# Replacements in an antibody Fv directed at a fuselloviral protein

The target was a fuselloviral protein from Sulfolobaceae: MSINKEKLGADKVIKNSLDYCDLYIIQKGDKVFLLYLFERRGYYYFKIMPEIVGKWEDCENVVYTAFGLFGFVSNQEELEQKIKEKIEVLMRNVST

The starting Fv, numbered sequentially along each chain, was: VH: QITLKESGPTLVKPTQTLTLTCTVSGFSLTSYNVHWIRQPPGKALEWLGVIWHNGNTNYNAAFMSRLTITKDNSKNQVVLTMNNMDPVDTATYYCARSDPRDFFLDYWGQGTLVTVSS VL: DIQMTQSPSSLSASVGDRVTITCKASQDIMFIVAWYQQKPGKAPKLLIYDASYRETGVPDRFSGSGYGTDFTFTISSLQPEDIATYFCQQDYRRRLTFGQGTKLEIK

The predicted pose of the binder on its target:
């Protein structure tokens, strides 16, 4: 599965398949976001956060970061829309 | 109909090697993971390990030194080999499957009791 | 390894009672918890996955909830056929661990 950068309004999207999740590195303007995506039976769960200090390629980062937003959706169109909304929230919070 | 069935010896002597075969039907071993789990009499379930749809394996660290899981996709068989059996390994042994994306065990075999005794 | 501590270890209740069983994980595992029913002499049967979703064919009286470290399994109105041992299970890091089990009896 791929996340469409144009649907996110993002400049760049890089996918890294990890042990039990997928990491998407999303660049929008001068900001970088880390999206950890878990494909489940009949739905998607994700957590998205601003870039962190340390190793990005670790699904455990979902647990160890207290900041960030999570989402739950049943299909890819809904997934991309929800991710876009979360990026917009994170961008508002970071820019202040 | 999805089925898994464990087969092999029910009595093994200490120090011997246990070999159990899980024969599956109704799904492909190239599409699902198969796990081995055991349950000592009156005790909790213990996960032993998994062989993934792609053939990779992952083992419980407590058993890793004496445990091997292999499969033959064309024969619908998954094989557990466990060396150096001890009376504490007496348990009912189950195989069970999981989806690679959702790792809960939706189908189980009936189990086979293996007694380790002289 | 992630430890799953289940309580109570045994429970006696009457038909029609609401029954609650808990599991506590030794670290945050999000929602990645399943609940199983095991009747005597039988293999476990999956009831609840991802903390709160019922498996196909599982009656509505069975439910689950929780996120993080604390998880709850509930039978809203106990039936005679619900006599069993119930287990929680985590699969957070592709390494499965099980709770100790709760033996449920009808008084």
């Amino acid at each position: 599965m791929s996340i469409n950068k144009e649907k996110l309004g993002a400049d760049k999207v890089i996918k890294n398949s990890l042990d039990y999740c997928d990491l998407y590195i999303i660049q929008k303007g001068d900001k970088v976001f880390l999206l950890y995506l878990f494909e489940r039976r009949g739905y998607y769960y994700f957590k998205i956060m601003p870039e962190i200090v340390g190793k990005w390629e670790d699904c455990e980062n979902v647990v160890y970061t207290a900041f960030g937003l999570f989402g739950f959706v049943s299909n890819q169109e809904e997934l991309e829309q929800k991710i876009k909304e979360k990026i917009e929230v994170l961008m508002r919070n970071v820019s202040t | 109909q999805i089925t898994l069935k464990e087969s092999g010896p029910t009595l093994v002597k200490p120090t011997q090697t246990l070999t159990l075969t899980c024969t599956v039907s109704g799904f492909s071993l190239t599409s699902y993971n198969v796990h081995w789990i055991r349950q000592p009499p009156g005790k909790a379930l213990e996960w032993l390990g998994v062989i993934w749809h792609n053939g990779n394996t992952n083992y419980n660290a407590a058993f890793m030194s004496r445990l091997t899981i292999t499969k033959d996709n064309s024969k619908n068989q998954v094989v557990l080999t466990m060396n150096n059996m001890d009376p504490v390994d007496t348990a009912t042994y189950y195989c069970a499957r999981s989806d690679p994306r959702d790792f809960f065990l939706d189908y189980w075999g009936q189990g086979t009791l293996v007694t380790v005794s002289s | 390894d992630i430890q799953m501590t289940q309580s109570p270890s045994s429970l006696s209740a009457s038909v029609g009672d609401r029954v609650t069983i808990t599991c506590k994980a030794s670290q945050d595992i999000m929602f990645i918890v399943a609940w199983y029913q095991q009747k005597p002499g039988k293999a476990p049967k999956l009831l609840i996955y991802d903390a709160s979703y019922r498996e196909t064919g599982v009656p509505d009286r069975f439910s689950g909830s929780g996120y993080g470290t604390d998880f709850t399994f509930t039978i809203s109105s106990l039936q005679p056929e619900d006599i069993a041992t119930y287990f929680c299970q985590q699969d957070y890091r592709r390494r499965l661990t099980f709770g100790q089990g709760t033996k449920l009896e009808i008084k």

All structures and outcomes were computational predictions, and none was confirmed by experiment.

## VH p.Asp106Trp / VL p.Tyr92Arg

VH Asp106 had formed a salt bridge with target Arg41, while VL Tyr92 lay against target Glu60 and Val63. The variant was predicted to bind far better and became the incumbent, the basis for further replacements. VH Trp106 rested on target Arg41, which now paired with VH Asp99, and VL Arg92 met target Tyr64. VH Trp52 reached target Tyr20, and VH Arg101 left target Glu39 for the Leu18 backbone. This wider rearrangement may have supplied the gain.

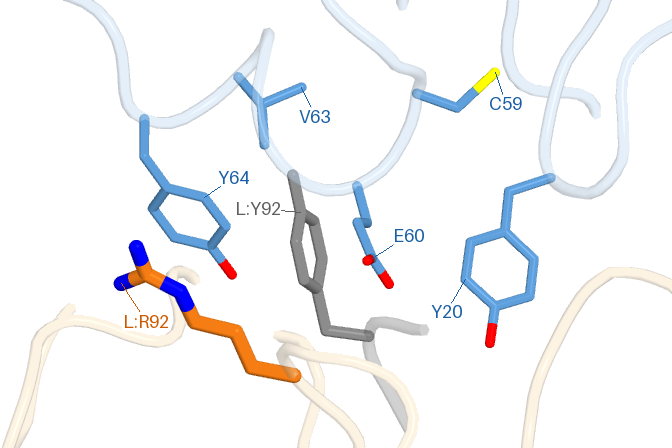
VL p.Tyr92Arg (old side chain gray, new orange) is shown with target Glu60, Val63 and Tyr64 (blue). In every panel, a dashed line is a polar contact in that particular model; the discussion ignores those that don't recur across predictions.

## VH p.Phe104Tyr / VL p.Arg92Glu

VH Phe104 had grazed target Arg40, and VL Arg92 had leaned on target Tyr64. The pair ranked worse and was dropped. VH Tyr104 remained peripheral, whereas VL Glu92 approached target Glu60, suggesting repulsion between the carboxylates.

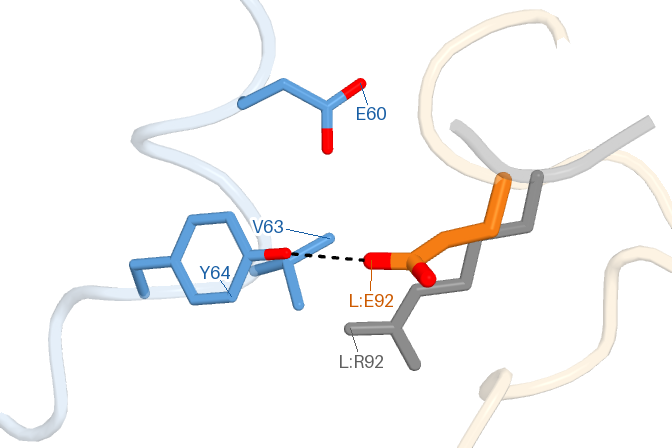
VL p.Arg92Glu is shown with target Glu60, Val63 and Tyr64.

## VL p.Tyr49Glu / p.Glu55Trp / p.Arg92Tyr

VL Tyr49 had held target Arg41 by packing and a backbone hydrogen bond, VL Glu55 had balanced its charge, and VL Arg92 had contacted target Tyr64. These replacements were expected to hurt severely and were discarded. No reliable pose emerged, so disruption around target Arg41 was only a possible cause.

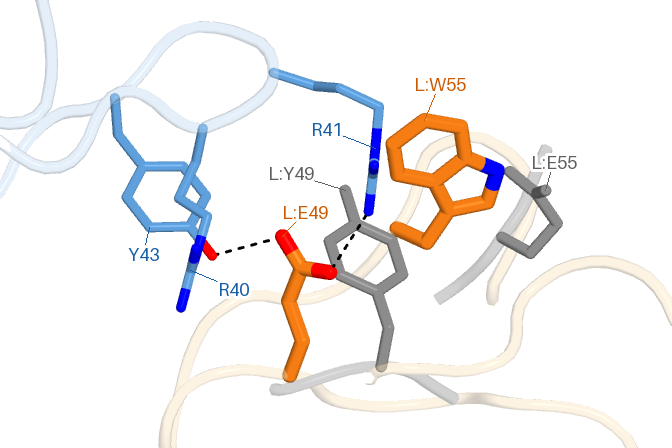
VL p.Tyr49Glu / p.Glu55Trp appears beside target Arg40, Arg41 and Tyr43.

## VH p.Arg101Trp / p.Asp102Tyr

VH Arg101 had engaged target Asp22, Tyr20, Cys21 and the Leu18 backbone, while VH Asp102 skimmed target Tyr20 and Arg40. The variant ranked far worse, leaving the incumbent in place. Its placement was uncertain, but tryptophan presumably could not reproduce arginine's charged hydrogen bonding.

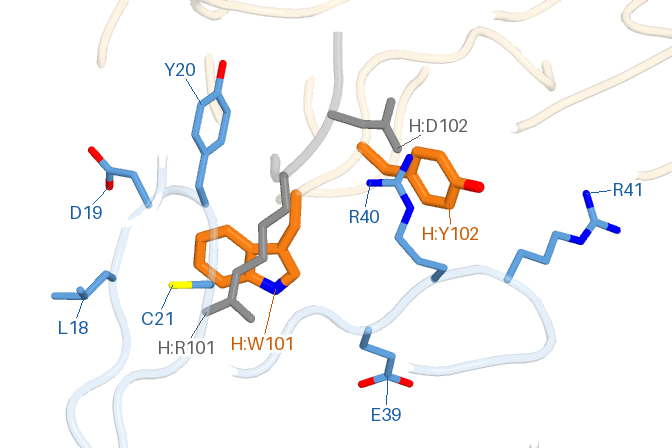
VH p.Arg101Trp / p.Asp102Tyr is drawn with target Leu18 to Cys21 and Glu39 to Arg41.

## VH p.Trp106Asp / VL p.Met30Ala / p.Tyr53Phe

VH Trp106 had covered target Arg41, VL Met30 target Tyr45, Val63 and Tyr64, and VL Tyr53 target Tyr43. The set was predicted to be tolerated, without gain, and was not adopted. In a shifted pose, VH Asp106 made little contact, VL Ala30 kept target Tyr64 and VL Phe53 kept target Tyr43. New packing by VL Ile32 and Tyr67 perhaps offset the lost VH contacts.

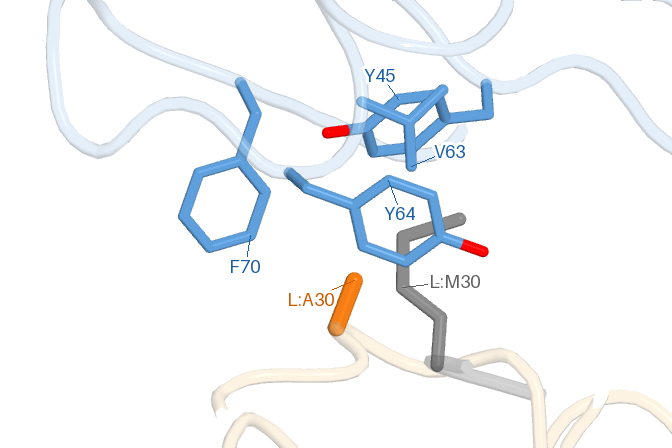
VL p.Met30Ala is shown with target Tyr45, Val63, Tyr64 and Phe70.

## VH p.Phe103Met / VL p.Arg92Asp

VH Phe103 had rested against target Tyr20, and VL Arg92 against target Tyr64. Computed to be strongly unfavorable, the variant was rejected. VH Met103 found no lasting contact and VL Asp92 only brushed target Glu60. Poorer packing against both tyrosines probably contributed.

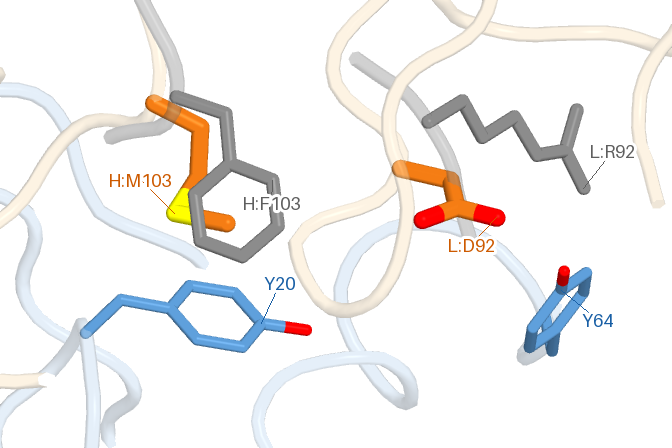
VH p.Phe103Met / VL p.Arg92Asp appears with target Tyr20 and Tyr64.

## VH p.Asp99Gln / VL p.Tyr49Asp

Both original residues had engaged target Arg41, VH Asp99 ionically and VL Tyr49 through packing and a hydrogen bond. The variant was predicted to bind far worse and was set aside. VH Gln99 disengaged and VL Tyr53 lost target Tyr43. VL Asp49 formed a salt bridge with target Arg41, apparently a poor substitute for the aromatic ring.

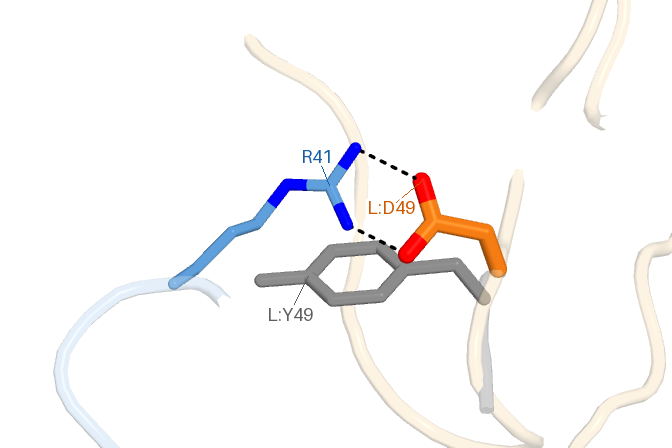
VL p.Tyr49Asp is drawn beside target Arg41.

## VH p.Asp99Gly / p.Pro100Ser

VH Asp99 had paired with target Arg41, while VH Pro100 lay at the edge of target Asp19 and Tyr20. The variant ranked about level with the incumbent, which was retained. VH Gly99 lost the salt bridge and VH Ser100 stayed marginal. That bridge therefore seemed dispensable, pointing tentatively to VL Tyr49 as the greater loss in the preceding variant.

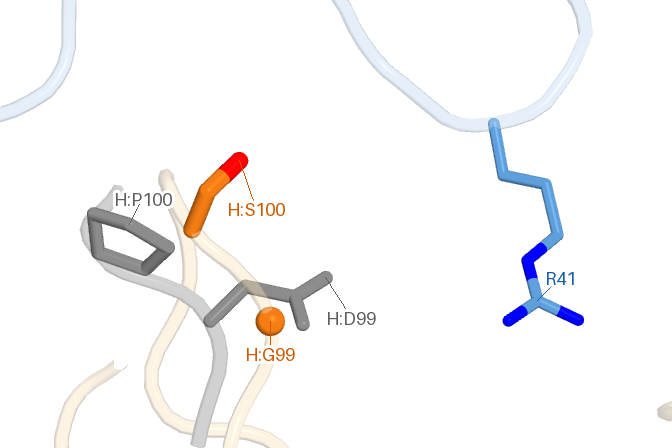
VH p.Asp99Gly / p.Pro100Ser is shown with target Arg41.

## VH p.Asn54Arg / p.Asp102Met / p.Trp106Tyr

VH Asn54 had scarcely reached target Asp19, VH Asp102 had skimmed target Tyr20 and Arg40, and VH Trp106 had covered target Arg41. The combination was predicted to be advantageous and became the incumbent. VH Arg54 formed a salt bridge with target Asp19, and VH Met102 lay along target Arg40 and Arg41, whose aliphatic stems can accept nonpolar neighbors. Together these plausibly outweighed the lighter contact of VH Tyr106 and the lost VH Asp99 bridge.

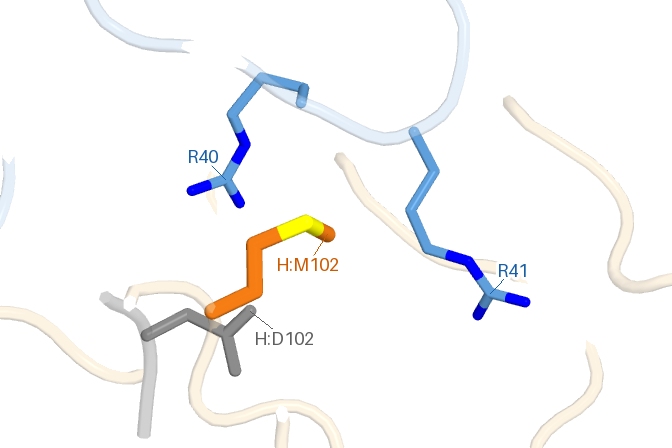
VH p.Asp102Met appears with target Arg40 and Arg41.

## VH p.Arg54Leu / p.Arg101His / p.Phe104Arg

VH Arg54 and Arg101 had paired with target Asp19 and Asp22, respectively, and VH Phe104 had grazed target Arg40. The replacements were predicted to be highly damaging and were not kept. No dependable pose was obtained, although removing both partners of the aspartates offered a likely explanation.

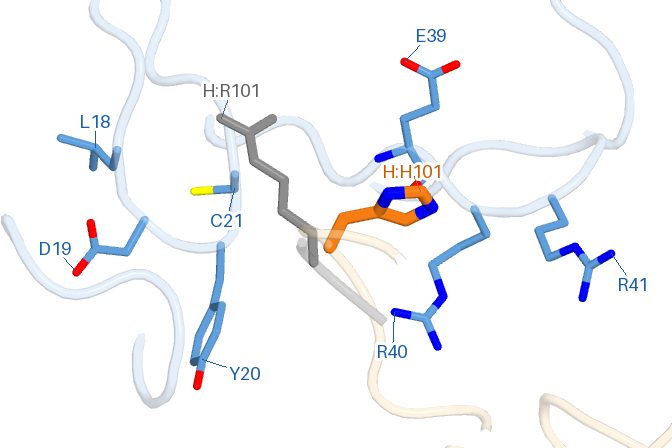
VH p.Arg101His is overlaid on the incumbent's pose, with target Leu18 to Cys21 and Glu39 to Arg41.

## VL p.Phe31Ile / p.Arg92Thr

VL Phe31 had contacted target Tyr43 and Tyr45, and VL Arg92 target Tyr64. This variant ranked far worse and was discarded. VL Ile31 touched target Tyr43 and Phe72, VL Thr92 made only glancing contacts, and VL Met30 lost target Tyr64. The smaller side chains may have covered this aromatic surface less well.

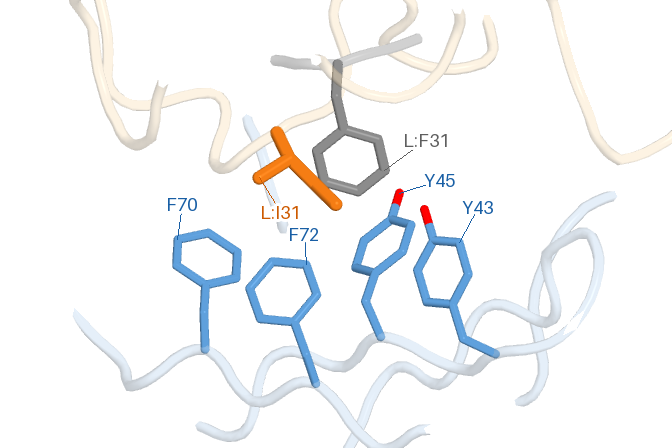
VL p.Phe31Ile is shown with target Tyr43, Tyr45, Phe70 and Phe72.

## VH p.Arg101Ile / VL p.Tyr53Ile

VH Arg101 had bonded to target Asp22 and the backbones of Leu18, Asp19 and Cys21, while VL Tyr53 rested on target Tyr43. The pair was expected to hurt greatly, and the incumbent stood. The complex could not be modelled with confidence; isoleucine's inability to sustain that polar network was a plausible cause.

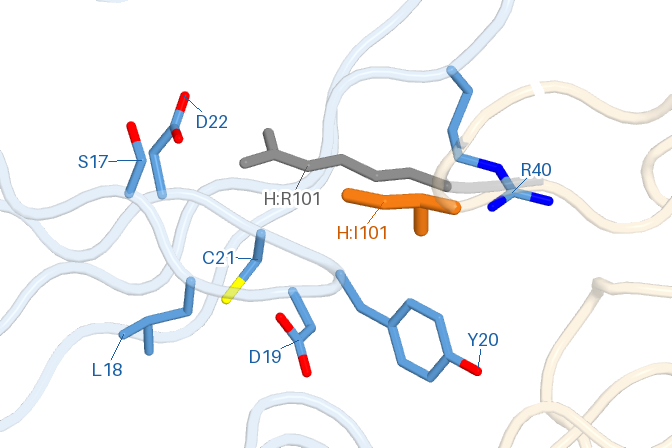
VH p.Arg101Ile is overlaid on the incumbent's pose, with target Ser17 to Asp22 and Arg40.

## VH p.Tyr106Asp / VL p.Phe31Trp

VH Tyr106 had only brushed target Arg41, and VL Phe31 had lain against target Tyr43 and Tyr45. Computed to be favorable, this variant became the incumbent. VL Trp31 hydrogen-bonded to target Tyr43 and extended its packing to target Phe70 and Phe72, while VH Asp106 stayed peripheral. The larger indole was the likelier contributor, although it was not tested alone.

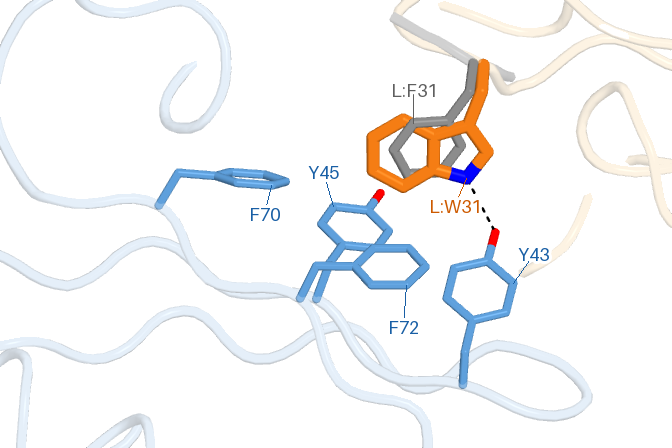
VL p.Phe31Trp is shown with target Tyr43, Tyr45, Phe70 and Phe72.

## VH p.Arg54Asn / VL p.Asp91Trp

VH Arg54 had paired with target Asp19, whereas VL Asp91 had no persistent target contact. The variant was predicted to bind much worse and was dropped. VL Trp91 hydrogen-bonded to target Tyr20, but VH Asn54 disengaged and VH Arg101 lost target Cys21. The missing salt bridge, the added bulk or both may have been responsible.

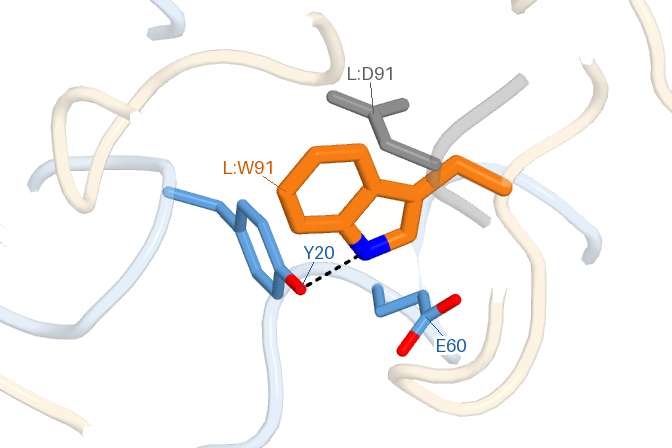
VL p.Asp91Trp appears with target Tyr20 and Glu60.

## VH p.Phe103Asp / VL p.Ile29Tyr

VH Phe103 had packed against target Tyr20, and VL Ile29 had hardly reached target Tyr64. The pair ranked far worse and was rejected. VL Tyr29 gained packing on target Tyr64 as VL Asp28 lost it, and VH Asp103 merely skimmed target Tyr20. As with methionine, losing the ring at VH position 103 was probably costly.

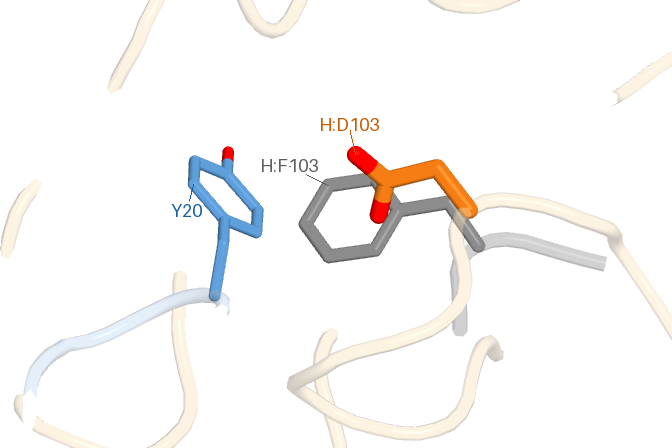
VH p.Phe103Asp is drawn beside target Tyr20.

## VH p.Asn54Arg / p.Asp102Met / VL p.Phe31Trp / p.Tyr92Arg

The best design carried these four replacements, VH position 106 having returned to aspartate. Its interface was confidently modelled, and it was predicted to bind far better than the start: VH: QITLKESGPTLVKPTQTLTLTCTVSGFSLTSYNVHWIRQPPGKALEWLGVIWHRGNTNYNAAFMSRLTITKDNSKNQVVLTMNNMDPVDTATYYCARSDPRMFFLDYWGQGTLVTVSS VL: DIQMTQSPSSLSASVGDRVTITCKASQDIMWIVAWYQQKPGKAPKLLIYDASYRETGVPDRFSGSGYGTDFTFTISSLQPEDIATYFCQQDRRRRLTFGQGTKLEIK

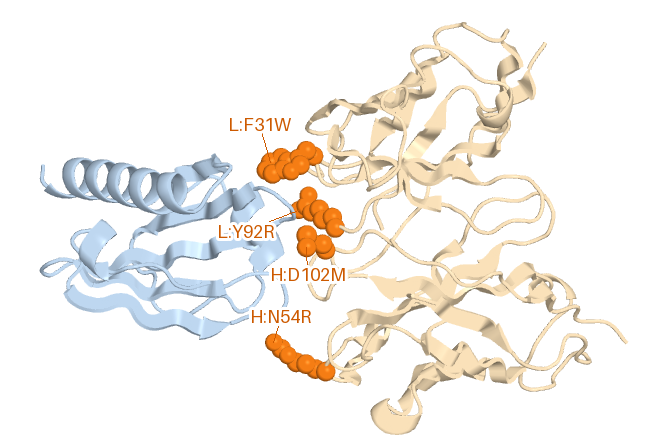
The final complex shows the target in pale blue, the Fv in pale orange and side chains differing from the start as orange spheres.

The predictions favored arginines at VH positions 54 and 101, facing target Asp19, Asp22 and the nearby backbone, with aromatic VH Trp52 and Phe103 against target Tyr20. Target Arg40 and Arg41 suited a mixture of acids (VL Asp50 and Glu55) and packing side chains (VL Tyr49 and VH Met102). The target's aromatic patch of Tyr43, Tyr45, Phe70 and Phe72 favored a large ring at VL position 31, and target Tyr64, near Glu60, favored arginine at VL position 92.

VH positions 99 and 106 appeared permissive. The predictions disfavored variants that removed VH Arg101, VH Phe103 or VL Tyr49, or placed an acid at VL position 92. Because replacements always came in groups, each of these preferences remained an inference.